# Fitting a minibinder to an AA1-like domain

The surface this binder covers is a stretch of β-strands and adjoining loops, mixing small and polar side chains with a few charged and aromatic ones. It belongs to an AA1-like domain-containing protein from Eurotiales.

Target sequence: MQFTNTAALACALFSSIGLAAPRESAWGSVATVQLANDHSGANANVNIPVDGEKRSVQELWGHTAVAEHGLVFASSTQLTAFKQTTSCTFTKGDKVEATLNAQKTWASFGGVVDLCDAYIVCECDL

Starting minibinder, 81 residues: GVTVTVRREGNWAVVRVRDDDLGVQDFHVPLFRPNRHVTQYFDFDDIPINVTARGGRVNVTYADEDDPYDTVEETYRLDNQ

Structure prediction before any mutation:
Amino acid sequence: MQFTNTAALACALFSSIGLAAPRESAWGSVATVQLANDHSGANANVNIPVDGEKRSVQELWGHTAVAEHGLVFASSTQLTAFKQTTSCTFTKGDKVEATLNAQKTWASFGGVVDLCDAYIVCECDL
Amino acid sequence: GVTVTVRREGNWAVVRVRDDDLGVQDFHVPLFRPNRHVTQYFDFDDIPINVTARGGRVNVTYADEDDPYDTVEETYRLDNQ
Repeated sequence: MQFTNTAALACALFSSIGLAAPRESAWGSVATVQLANDHSGANANVNIPVDGEKRSVQELWGHTAVAEHGLVFASSTQLTAFKQTTSCTFTKGDKVEATLNAQKTWASFGGVVDLCDAYIVCECDL
Repeated sequence: GVTVTVRREGNWAVVRVRDDDLGVQDFHVPLFRPNRHVTQYFDFDDIPINVTARGGRVNVTYADEDDPYDTVEETYRLDNQ
């Protein structure tokens, strides 16, 4: 049935060989990044262009299940769809909060943290 | 080829995928609600993996590398569920 194979066939649409990232994005590839909060039980995935542009965590996750009253809270982050050259970094002010790549696809923030003023950058590390 | 193992770490099912070319990747699936059906999609470098977890069982599906229309499906039990 189409819906029982949607993840596999949807993978063929978005995650198919050579087209896992939407080509109309104009920045080559897209990484999917999860935030999770193990106290609230929430998690949410967001597609982020791998283009080196700095993006607001609040704008990306502020309307997802990890947000409460527009405040984004998470205890961990994970790359769920990515190329081997993908690197994504969370920053808060001048501090690096976490870096994700093909060698470290999951990171704990060390407890539930407020990420409303945090940023993420995903870029290709060749 | 691809081989998959699954273990529990706290409130996470850790799905370890070993690919002969890409090496080992660990993926975390949340088990926060043991009676809830959790589905997570992972794609590491064009190897798409679908993981469904419920009630101490983890089902992992992925496309056969040699035949993309042939789906490999494996089910695991978590010892501490």

Every structure and binding outcome here is computed, and none is measured. Each design mutates the incumbent, the best binder so far, and is compared with it. Residues belong to the binder unless marked as the target's.

## Q40S and D43Q

Problem: On strand 4, what follows from shortening Gln40 and neutralizing Asp43?

Solution: Predicted binding is about the same, so the start remains the incumbent. Position 40 only grazes the target either way. Gln43 keeps a backbone hydrogen bond to target Thr80 but loses one to target Phe82. The pose shifts, and a new bond from Tyr41 to target Asn45 may help offset losses along strand 3.

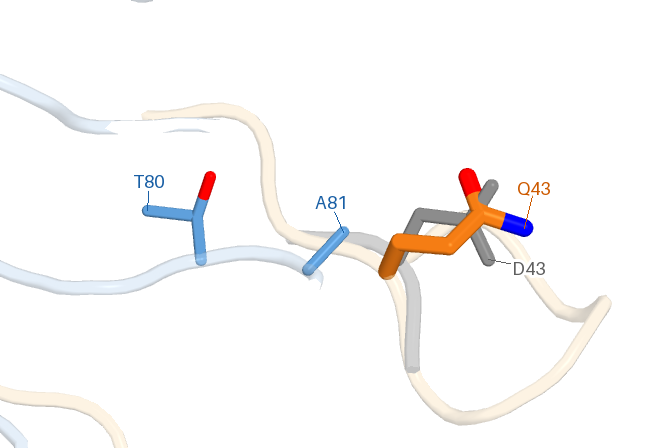
D43Q near target Thr80 and Ala81, old binder overlaid on the new pose; old side chains are gray, new ones orange and target residues blue. Here and below, any dashes link polar atoms that lie close in one sampled model; only those that persist from model to model count as bonds in the text.

## W12R and F32S

Problem: What happens when two aromatics, Trp12 on strand 2 and Phe32 in a loop, turn polar?

Solution: The predicted effect is neutral, and the incumbent stays. Ser32 gives up packing against target Asn37, Asp38 and Gly41. Arg12 still meets target Trp106 and adds a salt bridge to target Asp38, which may compensate.

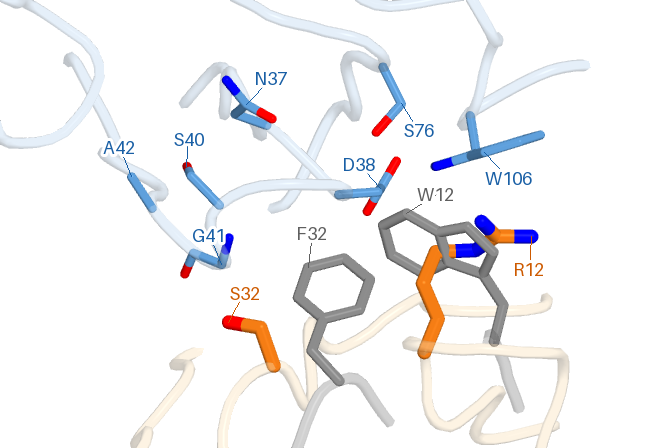
W12R and F32S with target Asn37, Asp38, Gly41 and Trp106.

## H28E and V58P

Problem: How does the binder fare with glutamate on strand 3 and proline on strand 6?

Solution: It is predicted to bind far worse and is dropped. His28 makes a backbone hydrogen bond to target Gln78 and rests against target Trp106, while Val58 has no lasting contact. The variant cannot be placed reliably; either losing the ring or disturbing the strand could be responsible.

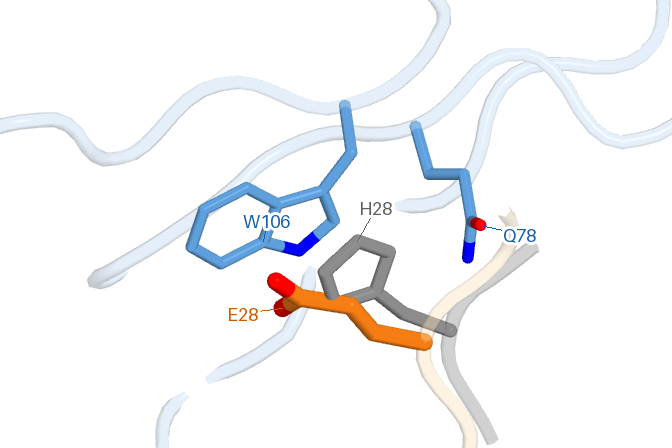
H28E overlaid on the earlier pose, beside target Gln78 and Trp106.

## D43E and D45R

Problem: Suppose Asp43 lengthens and loop residue Asp45 reverses its charge. What do you expect?

Solution: This is a far better predicted binder, and it becomes the incumbent. Both positions lose backbone bonds to target Phe82, but Glu43 holds target Thr80 and Arg45 hydrogen-bonds to target Gln84. In the shifted pose, Gln25, Phe32 and Arg33 gain contacts with target Gln84, Ala36 and Ser40, respectively. Arginine's reach may help, though neither mutation is tested alone.

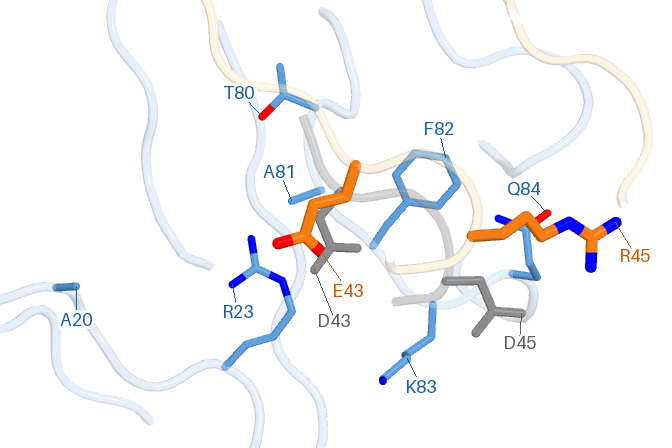
D43E and D45R along target Thr80 to Gln84.

## D26Y and F32S

Problem: What if strand 3 gains a ring while position 32 loses one?

Solution: The pair is expected to reduce affinity sharply and is discarded. Tyr26 preserves the backbone bond to target Thr105, but Ser32 leaves the target's Ala36, Asn37, Asp38 and Gly41. That lost packing is the likely cost, with no Arg12 salt bridge to offset it.

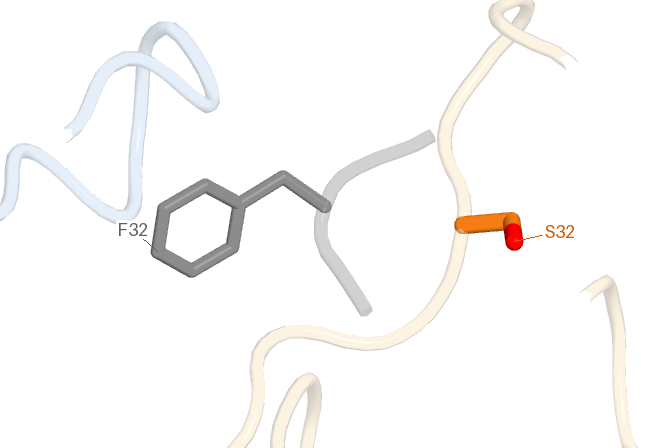
F32S, old binder overlaid on the new pose, with no target residue close enough to draw.

## E43Y

Problem: How does tyrosine compare with glutamate at position 43?

Solution: The predicted effect is strongly negative, so Glu43 stays. Contacts with target Thr80 and Ala81 survive, but the pose moves, and Gln25, Phe32 and Gln40 lose contacts with target Gln84, Asn37 and Gln34, respectively. The bulky ring may unsettle the wider interface.

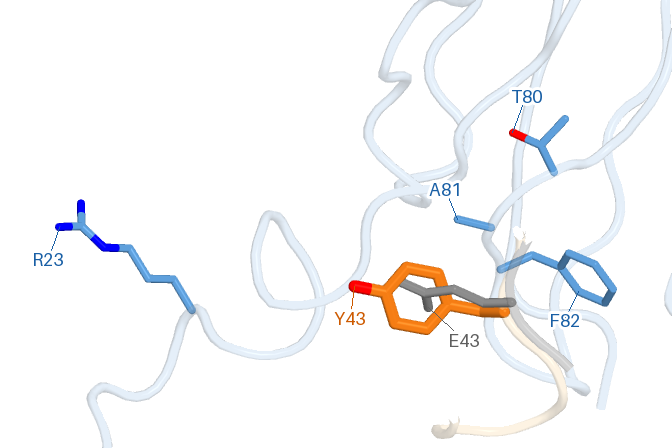
E43Y near target Arg23, Thr80, Ala81 and Phe82.

## H28N and E43Y

Problem: What comes of pairing that tyrosine with asparagine at position 28?

Solution: A much weaker binder than the incumbent is expected, and neither mutation is kept. No dependable pose emerges. E43Y is costly by itself, so any added harm from removing the histidine ring beside target Trp106 is uncertain.

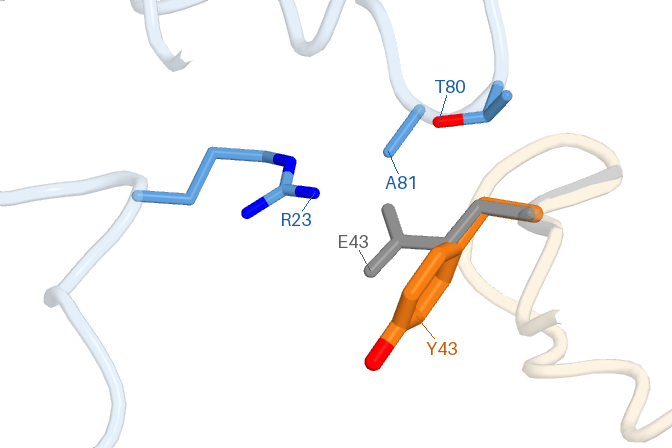
E43Y overlaid on the earlier pose, near target Arg23, Thr80 and Ala81.

## Y41D

Problem: What does trading a strand 4 tyrosine for a small acid do?

Solution: Expected affinity hardly moves, and the incumbent stands. Both side chains merely brush the target around its Thr80, which may explain the tolerance. Gln25 loses its bond to target Gln84 without evident cost.

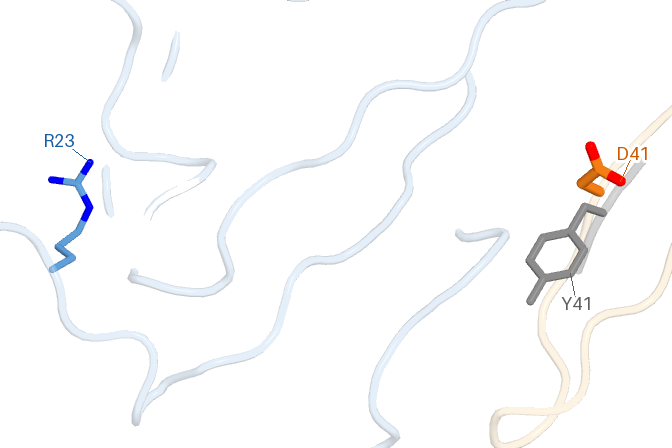
Y41D with target Arg23.

## Q25L and Y41W

Problem: Where do leucine on strand 3 and a larger ring at position 41 lead?

Solution: They give a far poorer predicted binder, which is set aside. Gln25 lies against target Phe82 and hydrogen-bonds to target Gln84 and the backbone of target Ala102, bonds a leucine side chain cannot make. Trp41 reaches target Ala81, but the pose shifts and bonds to target Ser40, Thr80 and Thr105 vanish. Either mutation could contribute.

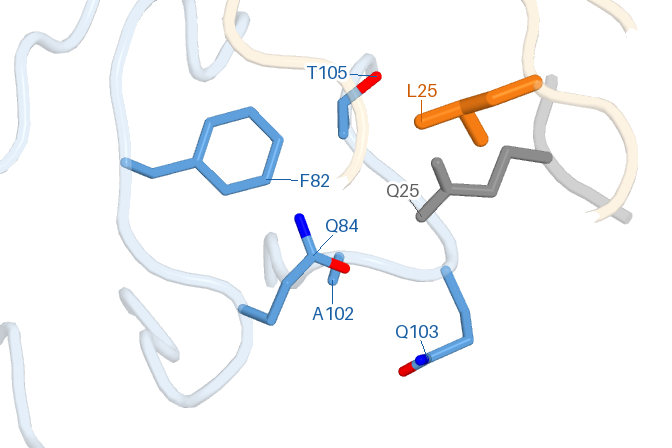
Q25L among target Phe82, Gln84, Ala102, Gln103 and Thr105.

## W12V and R45S

Problem: What is the effect of shrinking both Trp12 and Arg45?

Solution: The design is predicted to bind much worse, leaving the incumbent in place. Trp12 packs against target Trp106, and Arg45 bonds to target Gln84. Shorter side chains plausibly fall short of these partners, but there is no trustworthy pose to check.

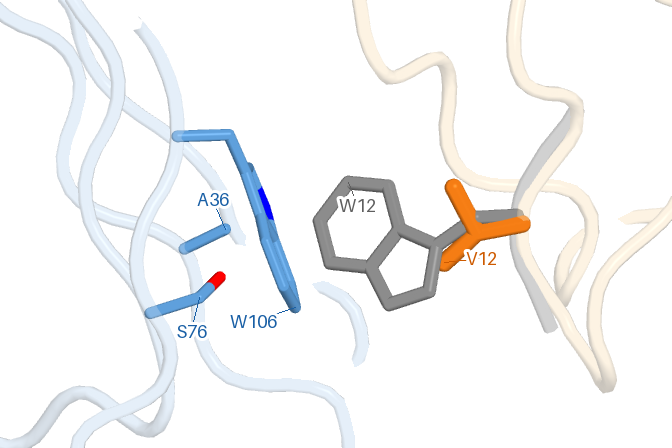
W12V overlaid on the earlier pose, with target Ala36, Ser76 and Trp106.

## Q40N and E43T

Problem: How do two shorter polar residues on strand 4 perform?

Solution: Predicted binding is essentially unchanged, and neither is adopted. Asn40 bonds to target Asn43 as well as target Gln34, and Thr43 retains the backbone bond to target Thr80. Elsewhere, the shifted pose swaps some hydrogen bonds for others, apparently an even trade.

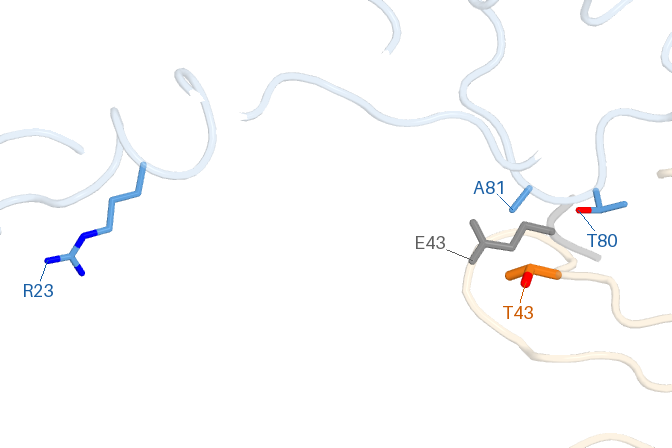
E43T near target Arg23, Thr80 and Ala81.

## A63P

Problem: What does proline do in place of Ala63 on strand 6?

Solution: It is expected to enhance affinity and joins the incumbent. Neither residue touches the target consistently, so contacts do not explain the gain. Proline restricts the backbone and might steady the fold here.

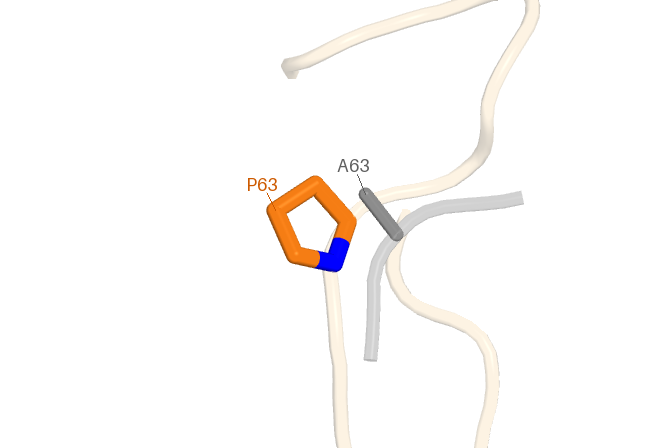
A63P, with no target residue close enough to draw.

## F42Y

Problem: What difference does a hydroxyl on strand 4's Phe42 make?

Solution: The predicted effect is negative, and Phe42 is retained. Both rings sit against target Thr80, but the pose shifts and Asp26 loses its backbone bond to target Thr105. The polar hydroxyl may be awkward to accommodate.

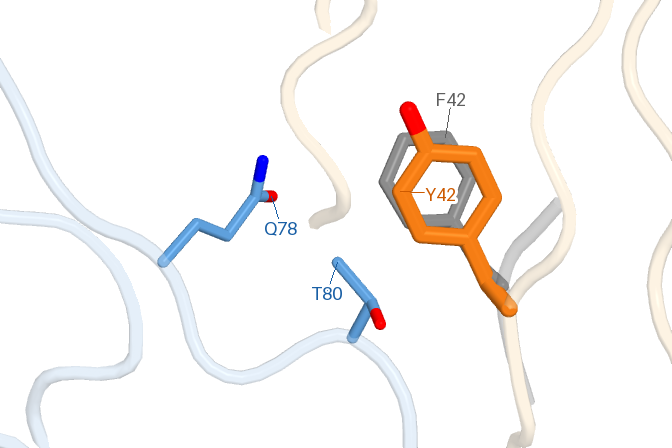
F42Y beside target Gln78 and Thr80.

## T39D

Problem: What if Thr39 on strand 4 becomes acidic?

Solution: This design is expected to be a stronger binder and takes over as incumbent. Position 39 has no stable target contact before or after, so the cause is unclear; longer-range electrostatics is one possibility.

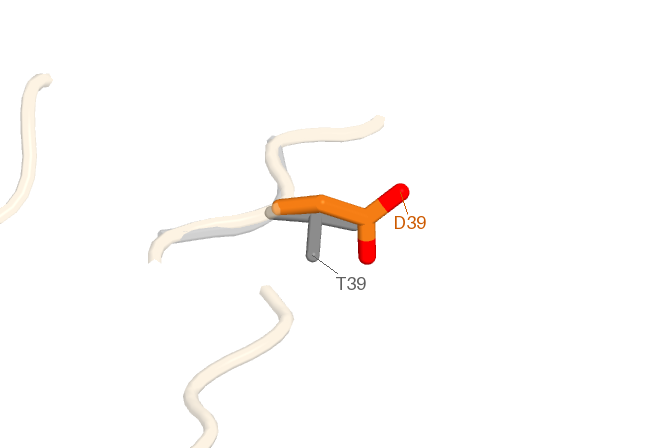
T39D, with no target residue within drawing range.

## Q40N

Problem: How does asparagine at position 40 fare as the only mutation?

Solution: Predicted binding is far worse, so Gln40 stays. In this incumbent, glutamine bonds to the target's Gln34 and Asn43, while asparagine reaches only the former. Asparagine reaches both in the earlier design with E43T, so the length needed seems to depend on neighbors and pose.

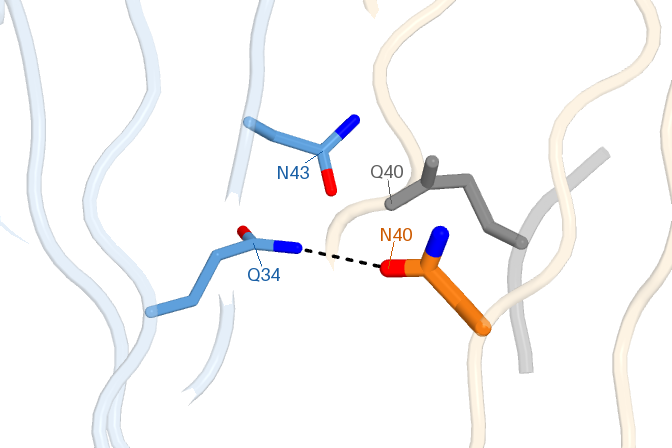
Q40N with target Gln34 and Asn43.

## F32H

Problem: What results from a smaller, more polar ring at loop position 32?

Solution: The result is a much poorer predicted binder, and Phe32 remains. Histidine keeps target Asp38 and Gly41 but loses target Ala36 and Asn37, suggesting that this patch suits a broad nonpolar ring.

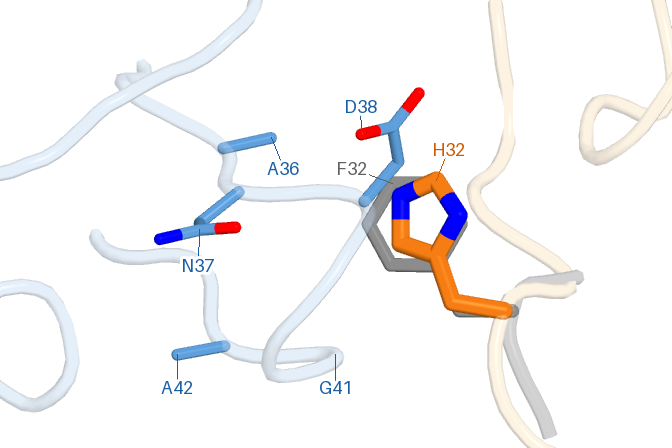
F32H with target Ala36, Asn37, Asp38, Gly41 and Ala42.

## What this target wants

The best design carries T39D, D43E, D45R and A63P. It is predicted to bind far better than the start, with a confidently modelled interface.

Final sequence: GVTVTVRREGNWAVVRVRDDDLGVQDFHVPLFRPNRHVDQYFEFRDIPINVTARGGRVNVTYPDEDDPYDTVEETYRLDNQ

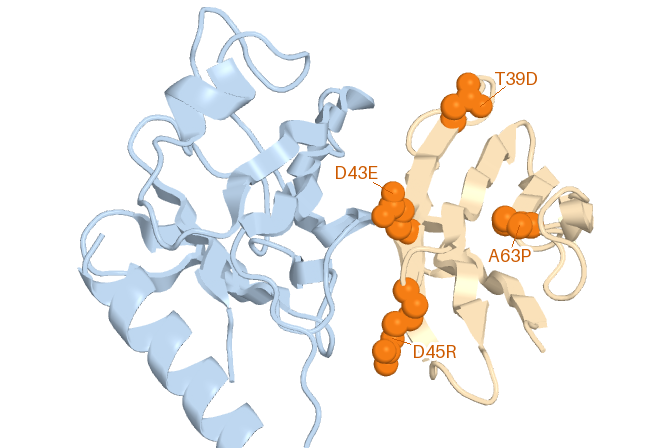
The final complex, target pale blue and binder pale orange, with side chains that differ from the start as orange spheres.

The predictions favor phenylalanine at position 32 against the patch around target Ala36, and at position 42 against target Thr80. They also favor Gln40 bridging the target's Gln34 and Asn43, and the pair of Glu43, backbone-bonded to target Thr80, and Arg45, reaching target Gln84. Asp39 and Pro63 help without steady contact.

Evidence for the rings of Trp12 and His28 against target Trp106, and for the amide of Gln25 at target Ala102, comes only from paired mutations. The predictions argue against tyrosine at 42 or 43, shortening Gln40 alone, and a small or polar residue at 32 without a compensating contact elsewhere.